Designing a minibinder against a carrier domain-containing protein

The target was a carrier domain-containing protein, and the sequence used may represent one domain of it. The binding site was a patch of helices and adjoining loops, where leucine and valine side chains lay among numerous acidic residues.

Target sequence: MTTTTSTTVTLADLTRMLRESAGEEEGIDLDGDVLDTPFLELGYDSLALLQVIGEVQRTYGISVPDDAVVDAETPRALLELINSGQGNEA

Starting binder, 89 residues: SLIMRAMVKMLQWAADLLQRYIGEVDDDDLRKEAAELKSKLESLAKEIDKARKAGNATLEDLQDYIRRHRKLHEAVNKIRRKAKRELAQ

Computed backbone of the complex, before any changes:
């Protein structure tokens, strides 16, 4: 139950992984309404995002296409990729 | 190549953010600082994209791009925090 029994990744799951993998920017509340706030404005760079996406793929056993990764500007966009990608495992 | 594409995209998004701050802030020093950083972001994005297209970036080149990208991103965060403080007043 603690690994991959849930097929839907939530914003809370994503923000937990962001904190764990890349930390949290001073003055940013990841528990707030950040769904449509660009990752850049949350203080994350490209390396932080790639680290988190790698963690997502490992944790949920999915593959996120490289082209989609570069277009995932917001948590909403990334969650949509993650949750649609569960049917497109490589 | 994925990290290079991601860096180019992020640098471009950061330049757009700074252009907004240039139009919004009243602090002339902060505006000048943002304009200078915007130029550096755009220059690095072009450099990385050129290297990506040429296909000749070494591992050493990639490590250098990553360091420079992170340094610029840290500077963007500092300007963002300064802009937020001004605009909150």
């Amino acid at each position: 139950m603690t690994t991959t029994t849930s097929t839907t990744v939530t914003l809370a799951d994503l923000t937990r992984m962001l904190r764990e993998s890349a930390g949290e920017e001073e003055g940013i509340d990841l528990d707030g309404d950040v769904l449509d706030t660009p990752f850049l404005e949350l203080g994350y760079d490209s390396l932080a995002l790639l680290q988190v996406i790698g963690e997502v793929q490992r944790t949920y056993g999915i593959s996120v296409p490289d082209d989609a990764v570069v277009d995932a500007e917001t948590p909403r966009a990334l969650l949509e990729l993650i949750n649609s990608g569960q049917g497109n495992e490589a | 190549s994925l990290i290079m594409r991601a860096m180019v995209k992020m640098l471009q998004w950061a330049a757009d953010l700074l252009q907004r701050y240039i139009g919004e802030v009243d602090d002339d020093d902060l505006r000048k600082e943002a304009a200078e950083l915007k130029s550096k972001l755009e220059s690095l994005a072009k450099e990385i994209d050129k290297a990506r297209k040429a296909g000749n970036a070494t591992l050493e080149d990639l490590q250098d791009y990553i360091r420079r990208h992170r340094k610029l991103h840290e500077a963007v965060n500092k300007i963002r925090r300064k802009a937020k403080r001004e605009l909150a007043q």

All structures and binding outcomes described here were computed with a model, and none was measured. Each trial made one substitution in the current lead, meaning the best design up to that point.

The starting binder faced the target with helices 1 and 3. Helix 1 laid nonpolar side chains against target L40, L47 and L50, while its R5, K9 and R20 formed salt bridges with target D67, D71 and E41, respectively. Helix 3 met target D45, S46 and L47, and farther along it paired arginines with target E25.

Trial 1 made W13→R in helix 1, and predicted affinity increased. The tryptophan had rested against target E73. Arginine kept that contact and added hydrogen bonds to the backbone of target V70 and D71. Its positive charge and several hydrogen-bond donors probably suited this acidic stretch better than an aromatic ring did. This design became the current lead.

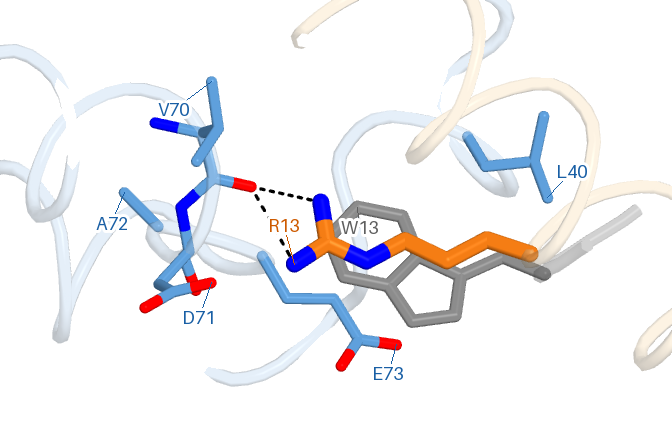
W13→R near target V70, D71 and E73, with the old side chain in gray, the new one in orange and the target residues in blue. Each close-up shows one of several predicted models, with close polar atoms joined by dashes; the text counts only contacts that most of the models share.

Trial 2, R80→F in helix 3, scored below the current lead. The arginine had lain against target E25 and E41 and formed a salt bridge with E25, whereas phenylalanine touched only E41. The salt bridge from binder R20 to target E41 and the hydrogen bond from binder N77 to target G43 also disappeared. New contacts at binder R13 and H73 apparently did not make up for placing an uncharged ring beside the glutamates, and R80 was retained.

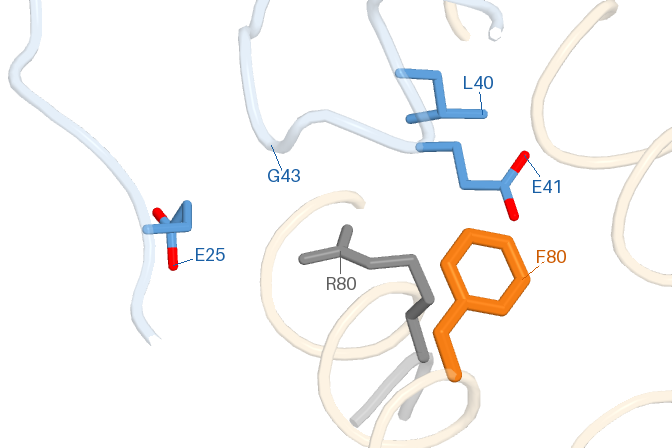
R80→F beside target E25, L40, E41 and G43.

Trial 3 introduced H69→Y in helix 3 and gave a better predicted binder. Both rings sat against target D45 and S46, but tyrosine also hydrogen-bonded to the side chain and backbone of S46. One turn along the helix, binder H73 gained contact with target Y44, including a hydrogen bond to its backbone. The longer, hydroxyl-tipped ring may have reached the serine more effectively. Y69 joined R13 in the current lead.

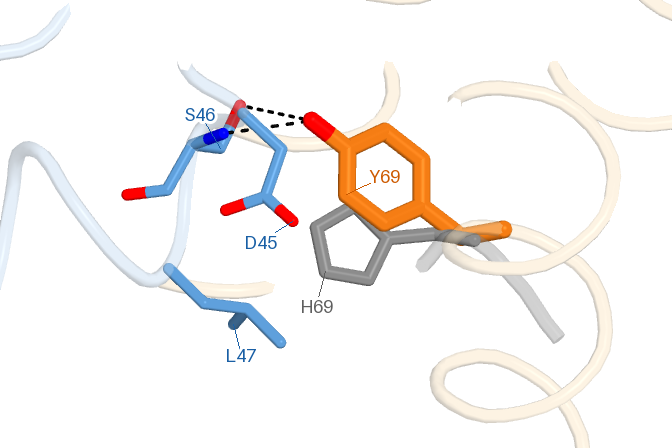
H69→Y with target D45, S46 and L47.

In trial 4, the predicted effect of N77→D in helix 3 was negative. The asparagine had hydrogen-bonded to the backbone of target G43, in a loop. Aspartate has nearly the same shape but lacks the amide donor, and it lost that bond while bringing a negative charge close to target E25. Binder H73 also lost its contacts with target Y44. The missing bonds and the repulsion could each have contributed, and N77 stayed.

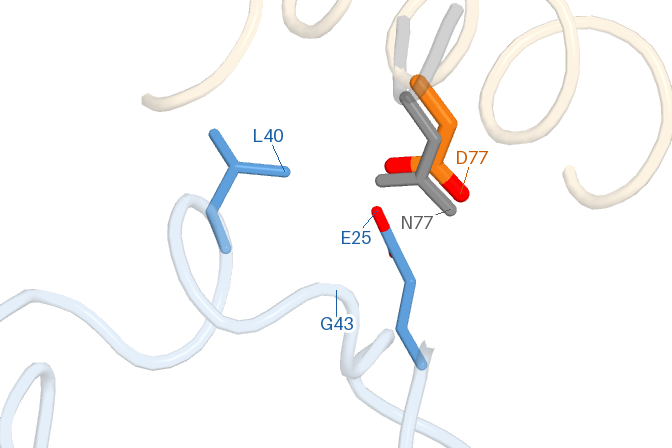
N77→D near target E25, L40 and G43.

Trial 5 tested N77→R at the same position, and predicted affinity decreased sharply. Arginine formed a salt bridge with target E25, yet the bond to target G43 was again missing, as were the contacts between binder H73 and target Y44. Since both charges fared worse than asparagine, the position appeared to favor a compact amide that could bond to the loop backbone. The current lead was unchanged.

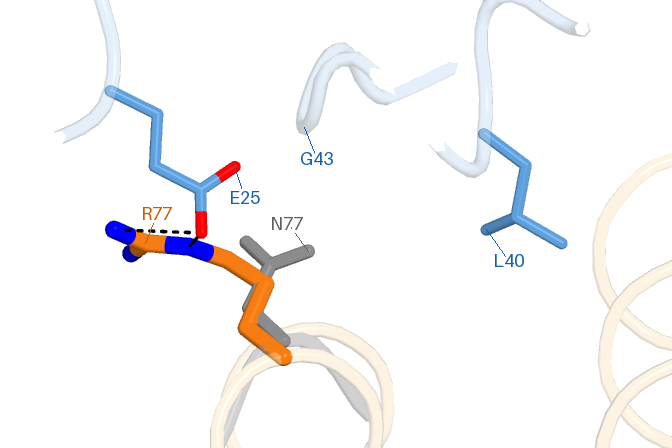
N77→R near target E25, L40 and G43.

Trial 6, R5→W in helix 1, produced a much poorer predicted binder. Tryptophan lay against target D67 and V70 but could not replace the arginine's salt bridge with D67. Binder I3 also lost contact with target L47 and L50, and binder R70 with L47, although binder Y69 now reached that leucine. The bulky ring may have disturbed the surrounding fit as well as removing a charge pair. R5 was kept.

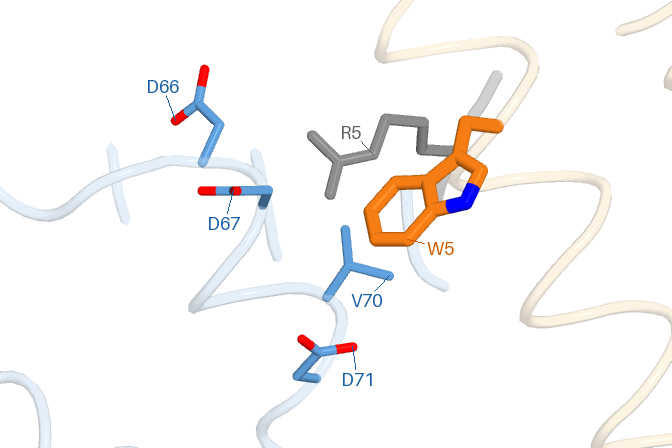
R5→W alongside target D66, D67, V70 and D71.

Trial 7 made R13→M in helix 1, which scored far below the current lead. In the lead, the arginine had a salt bridge with target E73 as well as its bonds to the backbone of target V70 and D71. Methionine touched target L40 and E73 but made none of these polar interactions. Binder K9 took up a salt bridge with E73, which suggested that pairing that charge was not enough to stand in for the arginine. The substitution was dropped.

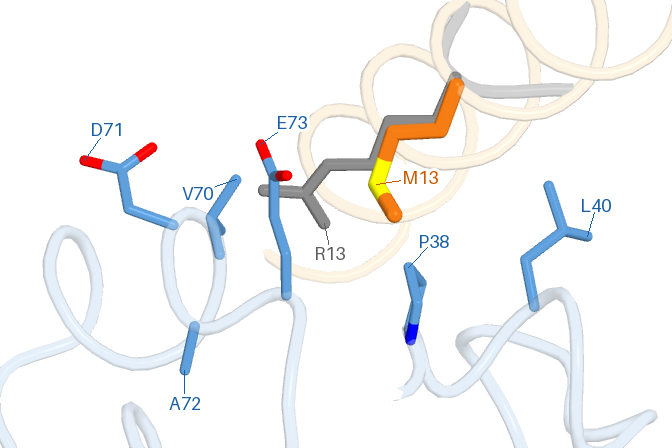
R13→M among target L40, V70, D71 and E73.

With K9→M in helix 1, trial 8 gave a design much less likely to bind, by the model. Lysine and methionine both leaned on target V70, so the direct contacts did not explain the result. Elsewhere, binder H73 and N77 lost their hydrogen bonds to the backbone of target Y44 and G43, while binder L2 and A6 gained contact with target V69. Those lost bonds, or the removal of a positive charge near an acidic surface, may have been responsible. K9 remained.

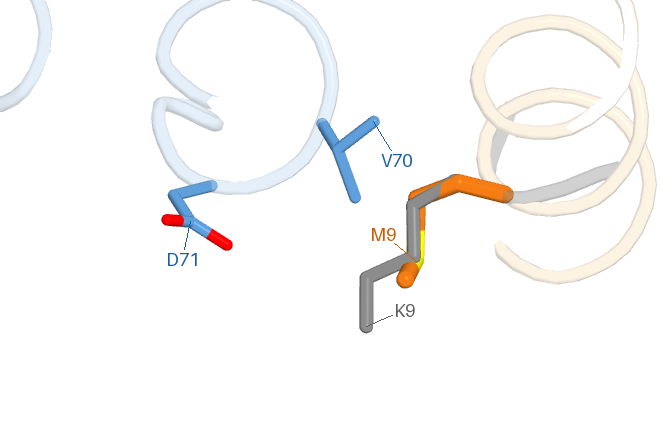
K9→M next to target V70 and D71.

In trial 9, R13→K had a strongly negative predicted effect. Lysine preserved the positive charge and still touched target E73, but it formed neither the salt bridge nor the bonds to the backbone of target V70 and D71. Taken with tryptophan and methionine, this suggested that the reach and hydrogen-bonding geometry of arginine's guanidinium group mattered beyond charge alone. The current lead kept R13.

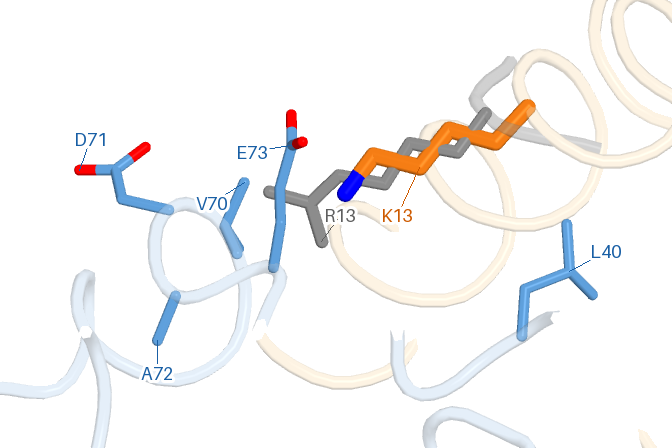
R13→K with target V70, D71, A72 and E73.

Trial 10 made H73→N in helix 3, and predicted affinity decreased greatly. The histidine had fitted against target Y44 and D45 and hydrogen-bonded to the Y44 backbone. The model could not place the variant on the target with confidence, so its contacts could not be described. The smaller amide may have been unable to fill the ring's place against the loop. H73 was retained.

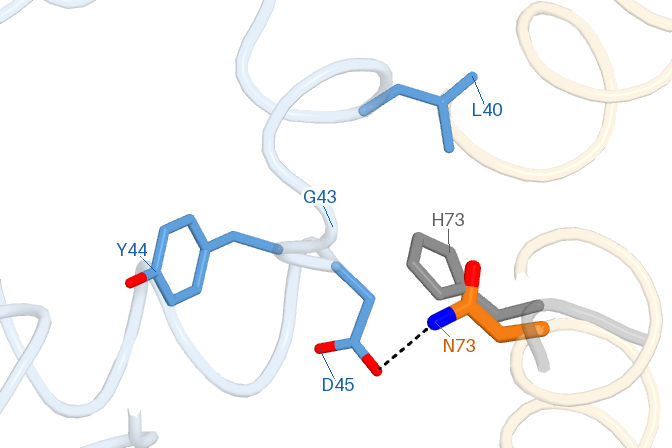
H73→N in the region of target G43, Y44 and D45.

Trial 11, I3→L in helix 1, scored about level with the current lead. Both side chains nestled against target L47 and L50, and added contacts at binder R5, Y69 and H73 brought no clear benefit. This nonpolar patch seemed to accept either isomer. The lead continued with I3.

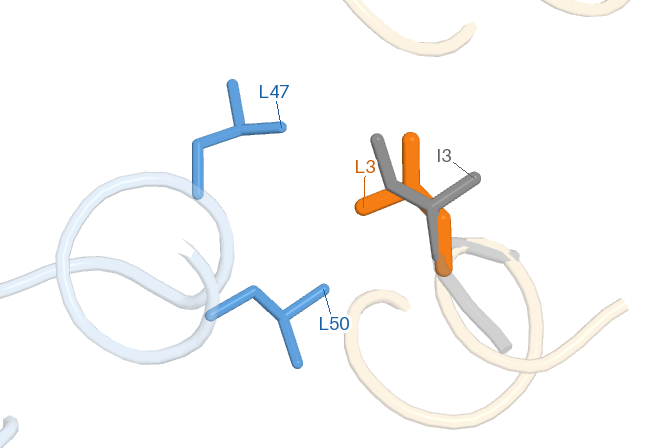
I3→L against target L47 and L50.

Trial 12 introduced M7→I in helix 1, and the predicted effect was positive. Both residues only grazed target S46, so direct contact offered little explanation. Binder I66 gained contact with target L47 as binder I3 lost it, and binder M10 moved off target D45. Isoleucine may have subtly altered how the binder's helices settled on the site. I7 was carried forward with R13 and Y69.

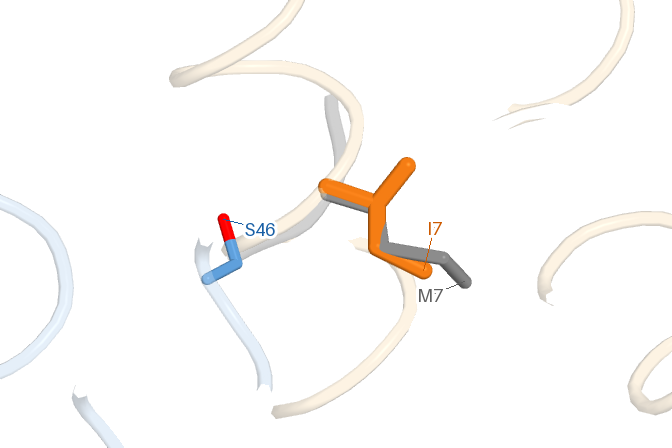
M7→I near target S46.

In trial 13, R20→E in helix 1 made the design far less likely to bind, by the model. The arginine had formed a salt bridge with target E41, while glutamate found no stable contact with the target. Reversing the charge probably turned an attraction into a repulsion. R20 stayed in the current lead.

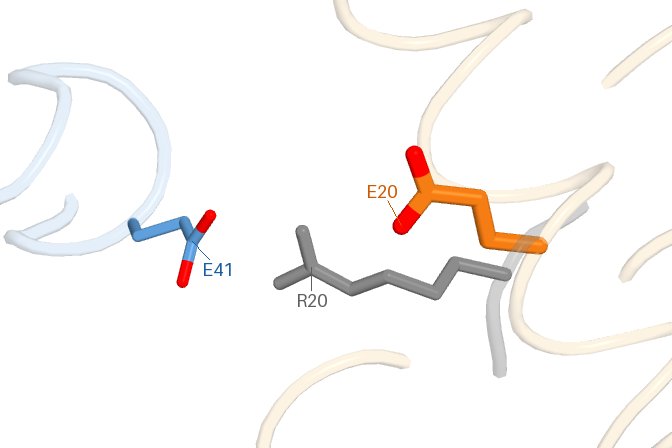
R20→E with target E41.

Trial 14 made A6→H in helix 1, which scored above the current lead. Alanine had offered a backbone hydrogen bond to target S46 and contact with target L50. Histidine kept both, added a side-chain hydrogen bond to S46, and fitted against target S46, L49 and V69. Binder I3 and M10 recovered their contacts with target L47 and D45, though binder H73 lost its bond to target Y44. The ring seemed to fill space left open by alanine while giving the serine a polar partner. H6 entered the current lead.

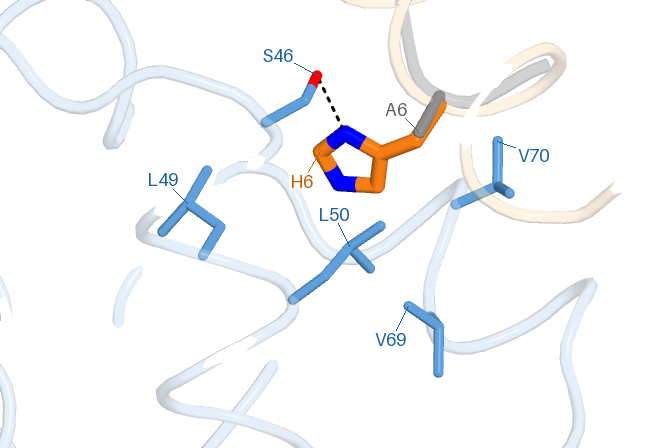
A6→H among target S46, L49, L50 and V69.

Trial 15, I7→Q in helix 1, yielded a much poorer predicted binder. Glutamine, like isoleucine, only brushed target S46. However, binder H6 lost its backbone hydrogen bond to S46 and its contact with target V69, and binder I3 came away from target L47. Together with the methionine comparison, this suggested an indirect role for position 7, where a branched nonpolar residue may have best supported its neighbors. I7 was kept.

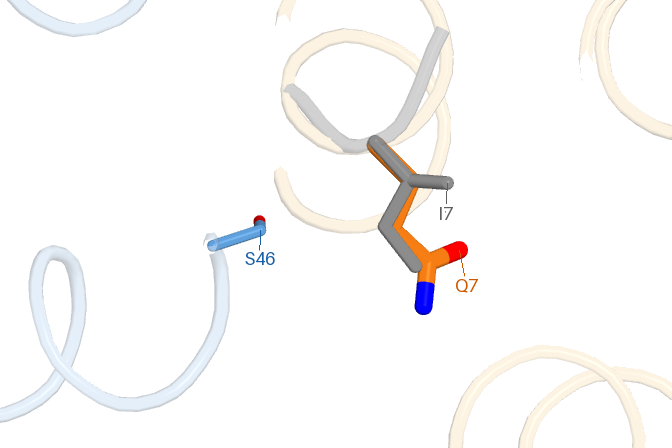
I7→Q near target S46.

Trial 16 tested L17→M in helix 1 and left predicted affinity essentially unchanged. Leucine had touched target L40 and E41, whereas methionine touched only L40. The contact with E41 therefore seemed to contribute little at this position. The current lead retained L17.

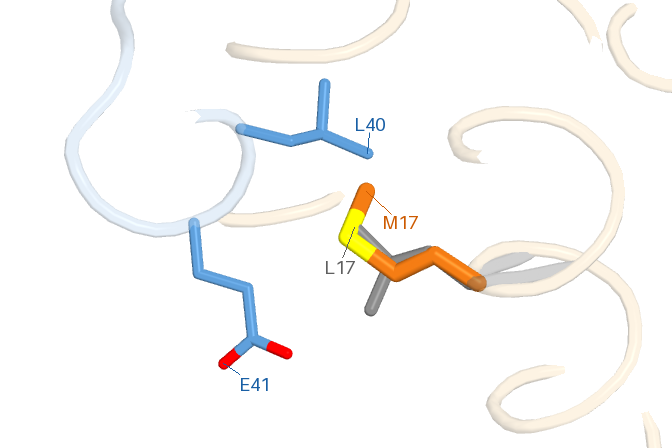
L17→M beside target L40 and E41.

The best design overall came from trial 14 and carried A6→H/M7→I/W13→R/H69→Y. It was a far better predicted binder than the starting design, and its interface was modelled with confidence.

Final binder: SLIMRHIVKMLQRAADLLQRYIGEVDDDDLRKEAAELKSKLESLAKEIDKARKAGNATLEDLQDYIRRYRKLHEAVNKIRRKAKRELAQ

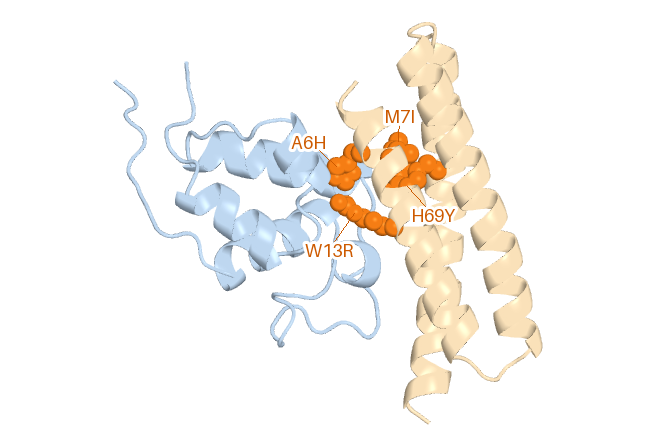
The whole final complex, with the target in pale blue, the binder in pale orange and the side chains that differ from the start as orange spheres.

Against this target, the predictions favored a binder that combined nonpolar contact with well-placed hydrogen bonds and positive charges. On the binder, H6 and Y69 supplied polar rings that bonded to target S46, while H73 and the small amide N77 bonded to the target loop backbone at G43. Arginine was preferred at binder position 13, where it reached the backbone of target V70, and at positions 5, 20 and 80, opposite target D67, E41 and E25. Lysine was preferred to methionine at position 9. Binder R70 and R81 also formed salt bridges but were not varied.

Nonpolar binder residues at positions 2, 3, 10, 14, 17 and 66 covered the target's leucines, with leucine tolerated at 3 and methionine at 17. Isoleucine was favored at binder position 7 despite hardly meeting the target. The predictions argued against replacing the tested basic residues with uncharged or acidic ones, treating lysine as equivalent to arginine at 13, shrinking H73 to asparagine, or putting glutamine at 7. They also disfavored giving up the hydrogen bond from N77 to the target backbone, even in exchange for a salt bridge.